# Designing a minibinder against a YhcH/YjgK/YiaL family protein

Our target was a YhcH/YjgK/YiaL family protein from Pseudobutyrivibrio.

Target sequence: MKTINDIDARIERVSKMLLAGEYEDVPSGILADGTPYRISEYETKDAKDCIIESHRNHIDVQFVISGSEWINLYAGSGLTSVGEYNAEADAEFWQDGIIESRTIMRPGSIMVIKENVPHMGCVQIDGPEKVKKLVCKIEA

Starting minibinder: REYRPFEINEPPYALYALVAILRKRGLDAYLEDGVLYLEITEEYRGMSEEEILEMLREKIRRFRESQ

In silico complex, binder last:
Amino acid sequence: MKTINDIDARIERVSKMLLAGEYEDVPSGILADGTPYRISEYETKDAKDCIIESHRNHIDVQFVISGSEWINLYAGSGLTSVGEYNAEADAEFWQDGIIESRTIMRPGSIMVIKENVPHMGCVQIDGPEKVKKLVCKIEA
Amino acid sequence: REYRPFEINEPPYALYALVAILRKRGLDAYLEDGVLYLEITEEYRGMSEEEILEMLREKIRRFRESQ
Repeated sequence: MKTINDIDARIERVSKMLLAGEYEDVPSGILADGTPYRISEYETKDAKDCIIESHRNHIDVQFVISGSEWINLYAGSGLTSVGEYNAEADAEFWQDGIIESRTIMRPGSIMVIKENVPHMGCVQIDGPEKVKKLVCKIEA
Repeated sequence: REYRPFEINEPPYALYALVAILRKRGLDAYLEDGVLYLEITEEYRGMSEEEILEMLREKIRRFRESQ
């Protein structure tokens, strides 16, 4: 098991690199410390067209490059299952849940989503908007 | 009048996500042996099989884009 200090230090280091623009604008890459990342471009949607997901074995560091979206965080109980855990993607999906908090991610926003925290992104604010977002996945 | 089957060349996790999205929109859907079964509502009754399949592929594409 990695120590809390090791994981927290990696999250801080990754966050600083992202805020400093120290990444290539490519669909899939690796940061200077060896952390892999993906960059996605998509349009935001009505919440009814979005899905809740959670990850058992990794932490997301999400960084918005351009555009804006709601991100909802959900309670760990009261979720409606839609399928089985996908070990290859380290993901499970939920149809419904109880929102604990939500916030708007804007260009330059970083959110750290710990393992097992259900979340929904891609939610439109004032109709469809193009979002470019970088996600680092850190093994916990 | 009942369910129509669609074979979509996508991994199982994406098909389950598609089922969830369809159900959130009030469309009755399920997977069996990797085949998507969808109840065709009035909204889709005039669409060809190819048009429905393209709509389903577009929903999966948009889901995967945000992953």

Everything said here about structures and binding comes from computational prediction, not from measurement.

Variant 1. Computationally, the binder carrying F63M bound unfavorably compared with the running best, our starting design. This swap replaced an aromatic ring in the binder's second helix with a flexible, sulfur-containing chain. Neither design could be placed reliably on the target, so we had no contacts to explain the drop.

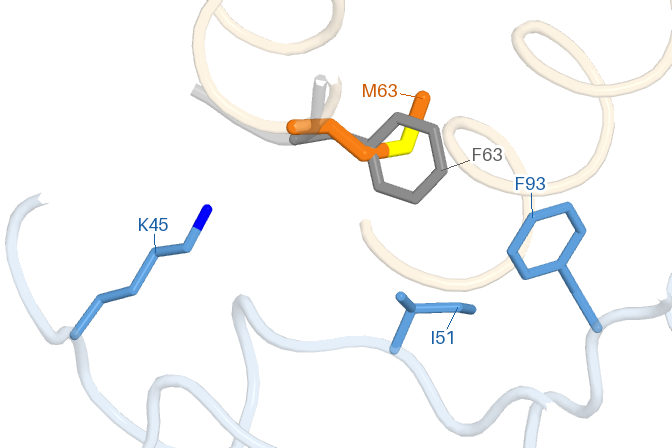
F63M with target residues K45, I51 and F93; in the close-ups, the old side chain is gray, the new one orange and the target's residues blue. Here and below, any dashes link polar atoms that lie close in one sampled model; the text goes by what most predictions agree on, which may be fewer bonds.

Variant 2. The predicted consequence of A17S was weakened binding. Here a small side chain in the binder's first helix gained a hydroxyl group. Serine generally suits a helix less well than alanine, but with the binding position uncertain before and after, that was only a possible reason.

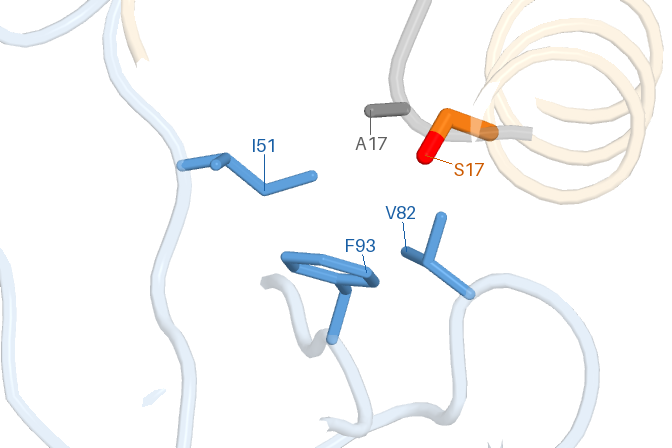
A17S with target residues I51, V82 and F93.

Variant 3. Set against the running best, K24Y came out weaker in the prediction. A positively charged lysine in the first helix became a bulky aromatic residue. The binder still found no convincing place on the target, so the cause stayed open and the swap was dropped.

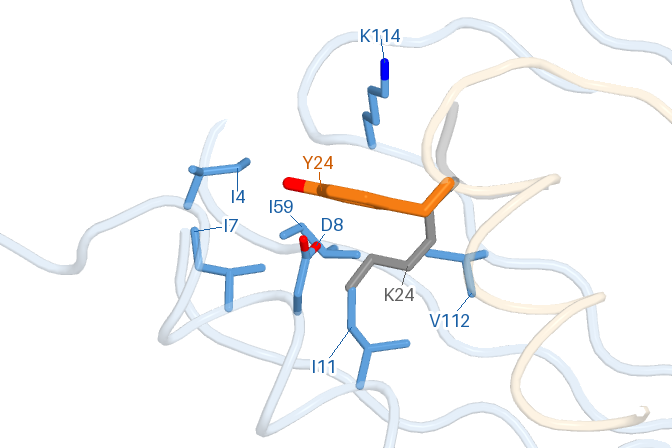
K24Y, with the old binder laid onto the new pose, and target residues including I4, I7, D8 and I11.

Variant 4. With R25A included, the binder was expected to underperform the running best. This swap cut a long, positive side chain in the first helix back to a methyl group. Without a trustworthy pose for either design, we could not tie the loss to any target residue.

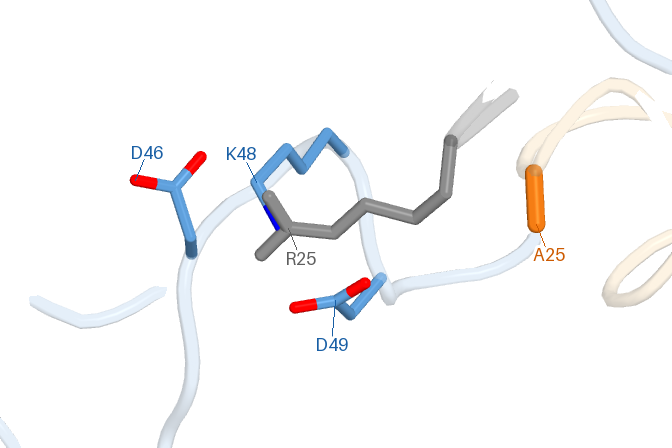
R25A with target residues D46, K48 and D49.

Variant 5. Per the model, R23E probably impaired recognition of the target. It reversed a charge on the first helix from positive to negative. Once again, neither binder had a well-defined position from which to read an explanation, and the starting design remained the running best.

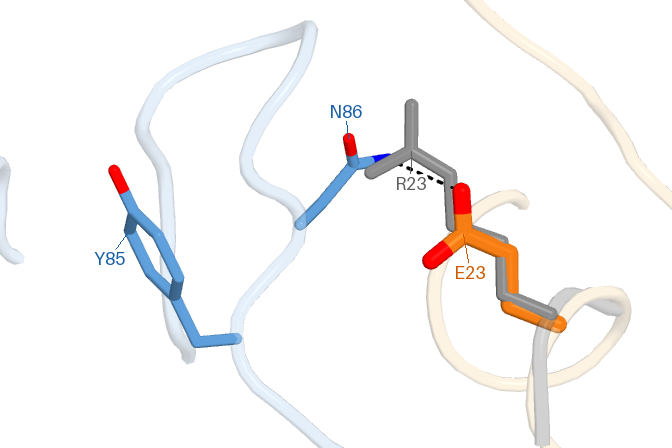
R23E, with the old binder laid onto the new pose, and target residues Y85 and N86.

Variant 6. Computationally, the binder carrying K24N bound far more favorably than the running best. With lysine at this first-helix position there had been no reliable pose. Now the binder settled into place, its asparagine resting against target K48 and hydrogen-bonding to the backbone of target C50. A short, neutral amide plausibly fitted where tyrosine was too bulky and where lysine brought a like charge near K48. We carried K24N forward.

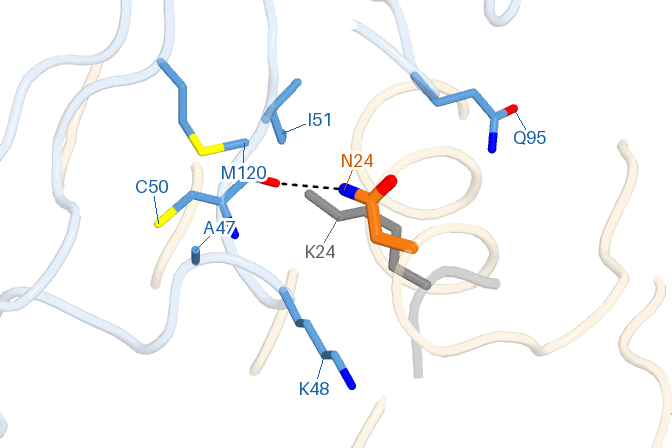
K24N with target residues A47, K48, C50, I51, Q95 and M120.

Variant 7. The modelled consequence of R62N was weakened binding relative to the new running best. In the binder's second helix, arginine had lain against target K45, whereas asparagine only grazed it. Arginine and lysine are both positive, so the useful feature was probably a side chain long enough to make contact. The arginine stayed.

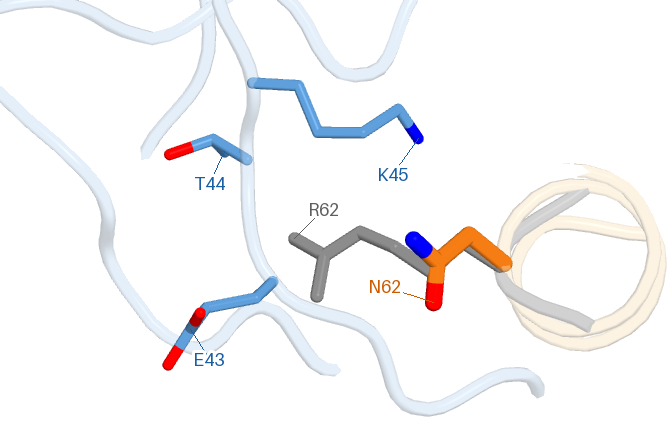
R62N with target residues E43, T44 and K45.

Variant 8. Compared with the running best, I21K was predicted to be far weaker. This first-helix isoleucine had packed against target D49 and I51, and with lysine the binder lost its defined pose. You might have expected lysine to pair with the aspartate, but a branched, nonpolar surface next to I51 apparently mattered more.

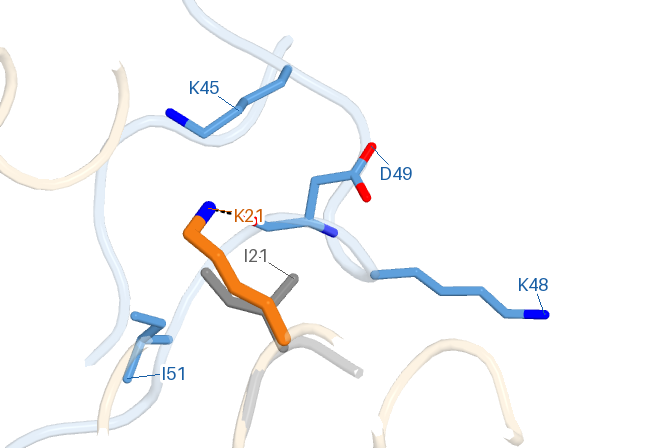
I21K with target residues K45, K48, D49 and I51.

Variant 9. As long as R23V was included, the binder was expected to fall far short of the running best. Arginine had reached from the first helix to lie against target Q95; with valine, no dependable complex emerged. Valine may have been too short for that contact, and its branching near the backbone also suits helices less well.

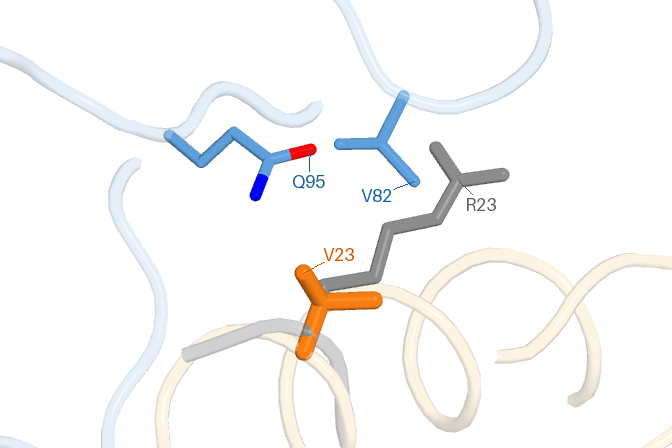
R23V, with the variant laid onto the earlier design's pose, and target residues V82 and Q95.

Variant 10. Per the model, Y13K probably left recognition of the target intact. The first-helix tyrosine had contacted target N86, A89, A91 and F93. Lysine held on to A89 and F93, while binder Y16 picked up a contact with target V82. Lysine's hydrocarbon stem, together with that new contact, may have made up for the missing ring. With no clear gain, we kept tyrosine.

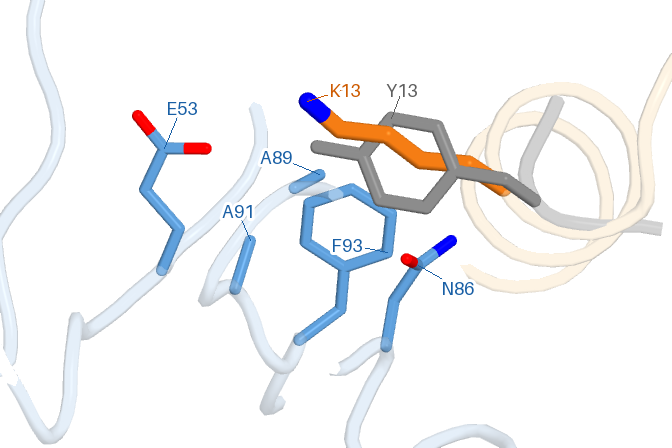
Y13K with target residues E53, N86, A89, A91 and F93.

Variant 11. Computationally, the binder carrying A17D bound far less favorably than the running best. The alanine, in the first helix, had sat against the ring of target F93, and after the swap the binder could no longer be placed with confidence. The likely trouble was a larger, charged group, which prefers water, being pressed against a nonpolar surface.

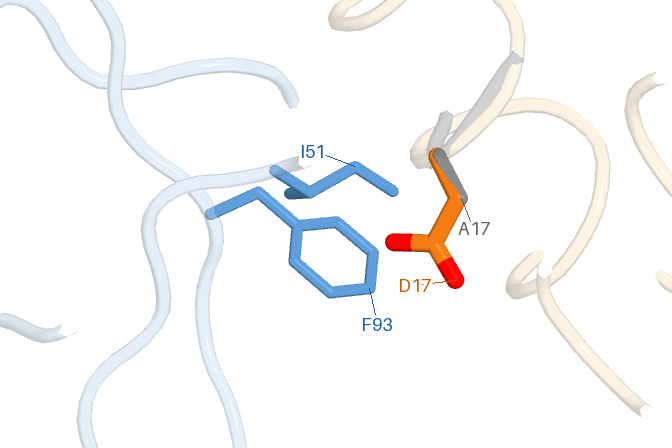
A17D, with the variant laid onto the earlier design's pose, and target residues I51 and F93.

Variant 12. The predicted consequence of Q67R was strengthened binding. At the binder's tail, glutamine had made a backbone hydrogen bond to target S40. Arginine made one to target R38 instead and added a salt bridge with target E53, a charge pairing that plausibly helped. Elsewhere, binder Y16 gained contact with target V82, binder R23 hydrogen-bonded to target Q95, and binder R62 to the backbone of target E43. Q67R joined K24N in the running best.

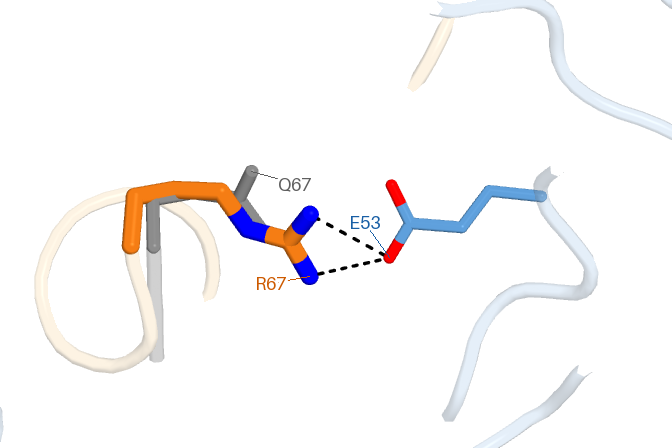
Q67R with target residue E53.

Variant 13. Against that running best, R23H was far weaker in the model. Arginine had both leaned on target Q95 and hydrogen-bonded to it, and with histidine the pose became uncertain. Histidine can form hydrogen bonds too, but it is shorter and mostly uncharged. Taken with glutamate and valine, it suggested that this position needed arginine's reach, and perhaps its charge.

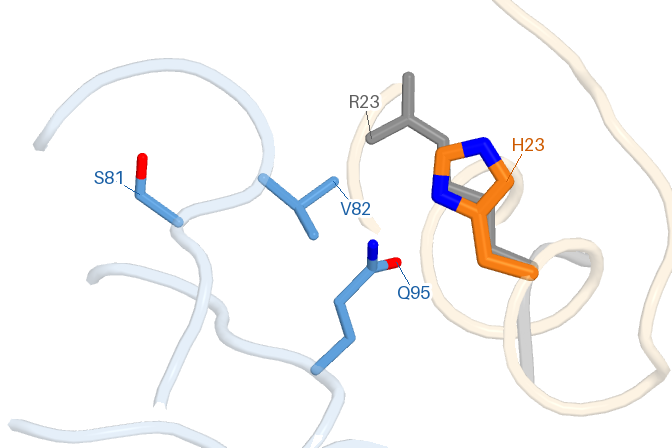
R23H with target residues S81, V82 and Q95.

Variant 14. With N24L included, the binder was expected to underperform the running best by a wide margin. Asparagine had touched target K48 and bonded to the backbone of target C50; leucine left the binder without a credible pose. The two side chains are similar in size, but leucine's cannot form hydrogen bonds, which pointed to the amide as the important feature.

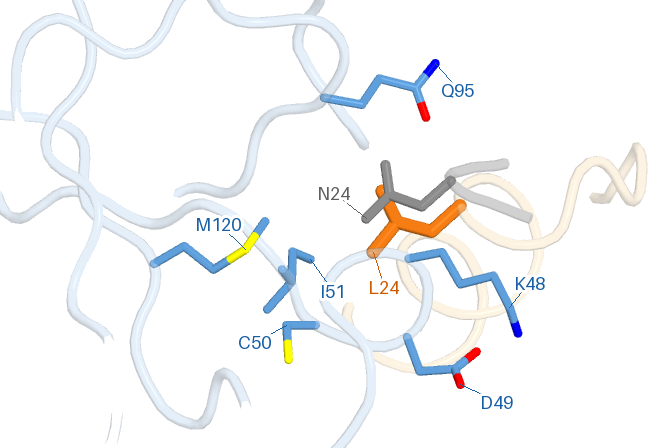
N24L with target residues K48, D49, C50, I51, Q95 and M120.

Variant 15. Per the model, R62Y probably preserved recognition of the target. Like arginine, tyrosine hydrogen-bonded to the backbone of target E43 and lay against target K45. It also packed against E43, and binder N24 gained a hydrogen bond to the backbone of target A47. Those additions brought no clear advantage, so arginine stayed. Recalling the shorter asparagine at position 62, we could infer that reach mattered more there than charge.

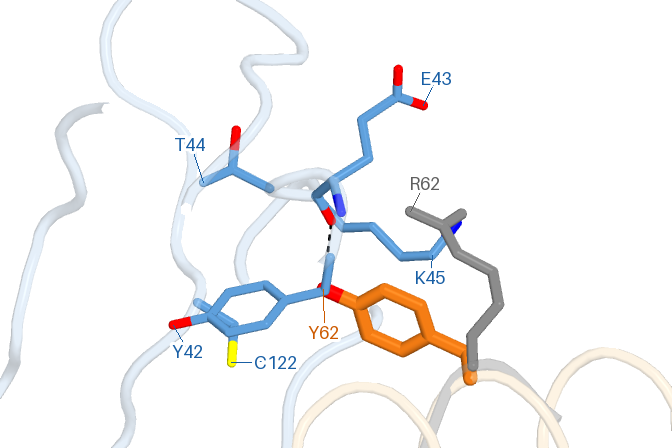
R62Y with target residues Y42, E43, T44, K45 and C122.

Variant 16. Computationally, the binder carrying V19I bound favorably compared with the running best. Both side chains met target V82 from the first helix, while binder Y16 lost its contact with that residue. Isoleucine's extra carbon may have fitted the nonpolar valine more snugly, or it may have steadied the helix; the contacts alone did not settle it. We carried V19I forward.

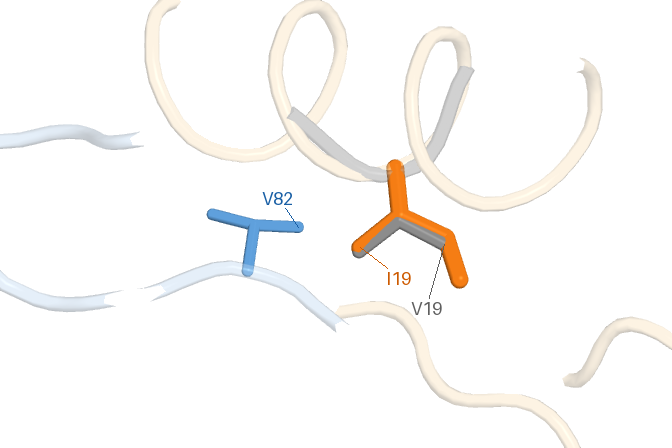
V19I with target residue V82.

Variant 17. The computed consequence of L27A was strengthened binding. This position lay in the loop after the first helix, where neither leucine nor alanine made lasting contact with the target. Over in the second helix, however, binder E65 gained a contact with target Y42. The effect was presumably indirect, perhaps a small shift in how the helices sat. L27A entered the running best.

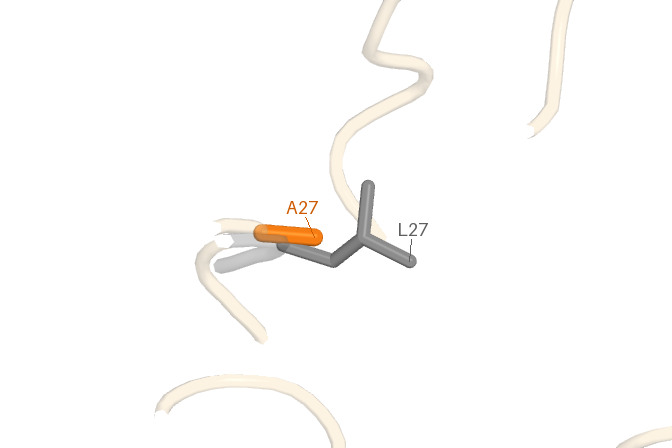
L27A, with no target residue near enough to be drawn.

Variant 18. Set beside the running best, Y13W was predicted to be weaker. Tryptophan contacted target N86, A89 and F93, just as tyrosine had in that design, but binder R67 lost its backbone hydrogen bond to target R38. Since slender lysine had been tolerated at position 13, the larger ring system may have nudged the binder out of alignment. We kept tyrosine.

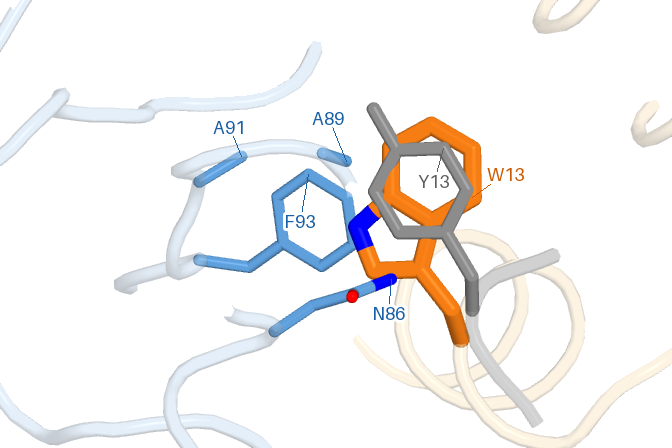
Y13W with target residues N86, A89, A91 and F93.

Variant 19. Once A20Y was included, the binder was expected to trail far behind the running best. This first-helix alanine had been tucked against target V82, and with tyrosine the model found no reliable binding position. Most likely, the helix approached the target too closely here to leave room for an aromatic ring. The alanine stayed.

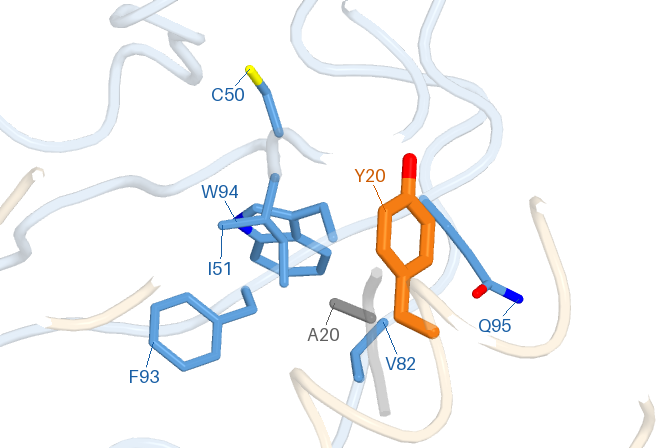
A20Y with target residues C50, I51, V82, F93, W94 and Q95.

So where did we end up? The best design overall carried V19I, K24N, L27A and Q67R. It had a confidently modelled interface and was predicted to bind far better than the starting design.

Final minibinder: REYRPFEINEPPYALYALIAILRNRGADAYLEDGVLYLEITEEYRGMSEEEILEMLREKIRRFRESR

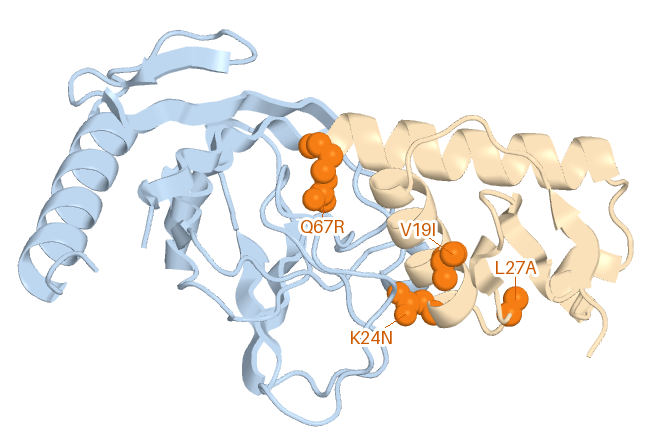
The whole final complex, with the target in pale blue, the binder in pale orange and the side chains that differ from the start as orange spheres.

What, then, did this target want? Along the binder's first helix, the predictions favored asparagine at 24, bonding to the backbone of target C50, and arginine at 23, reaching target Q95. Beside them they favored nonpolar side chains: small alanines at 17 and 20 against target F93 and V82, isoleucine at 19 against V82, and isoleucine at 21 against target I51. At 13, tyrosine and lysine served about equally well.

Toward the binder's other end, the predictions favored a long side chain at 62, either arginine or tyrosine, to reach target E43 and K45, and arginine at 67 to pair with target E53. In the final complex, binder F63 also rested on target I51 and F93, binder E65 and S66 met target Y42, and binder R25 and K59 formed salt bridges with target D49. Of those positions, only 63 and 25 had been varied, both unfavorably and before there was a reliable pose. Outside the contact surface, alanine was preferred to leucine at 27.

Finally, the predictions argued against aspartate at 17 or lysine at 21, where charge met a nonpolar surface, and against added bulk at 13 or 20. They also disfavored shorter side chains at 23 or 62, and every alternative tried to the small, hydrogen-bonding amide at 24.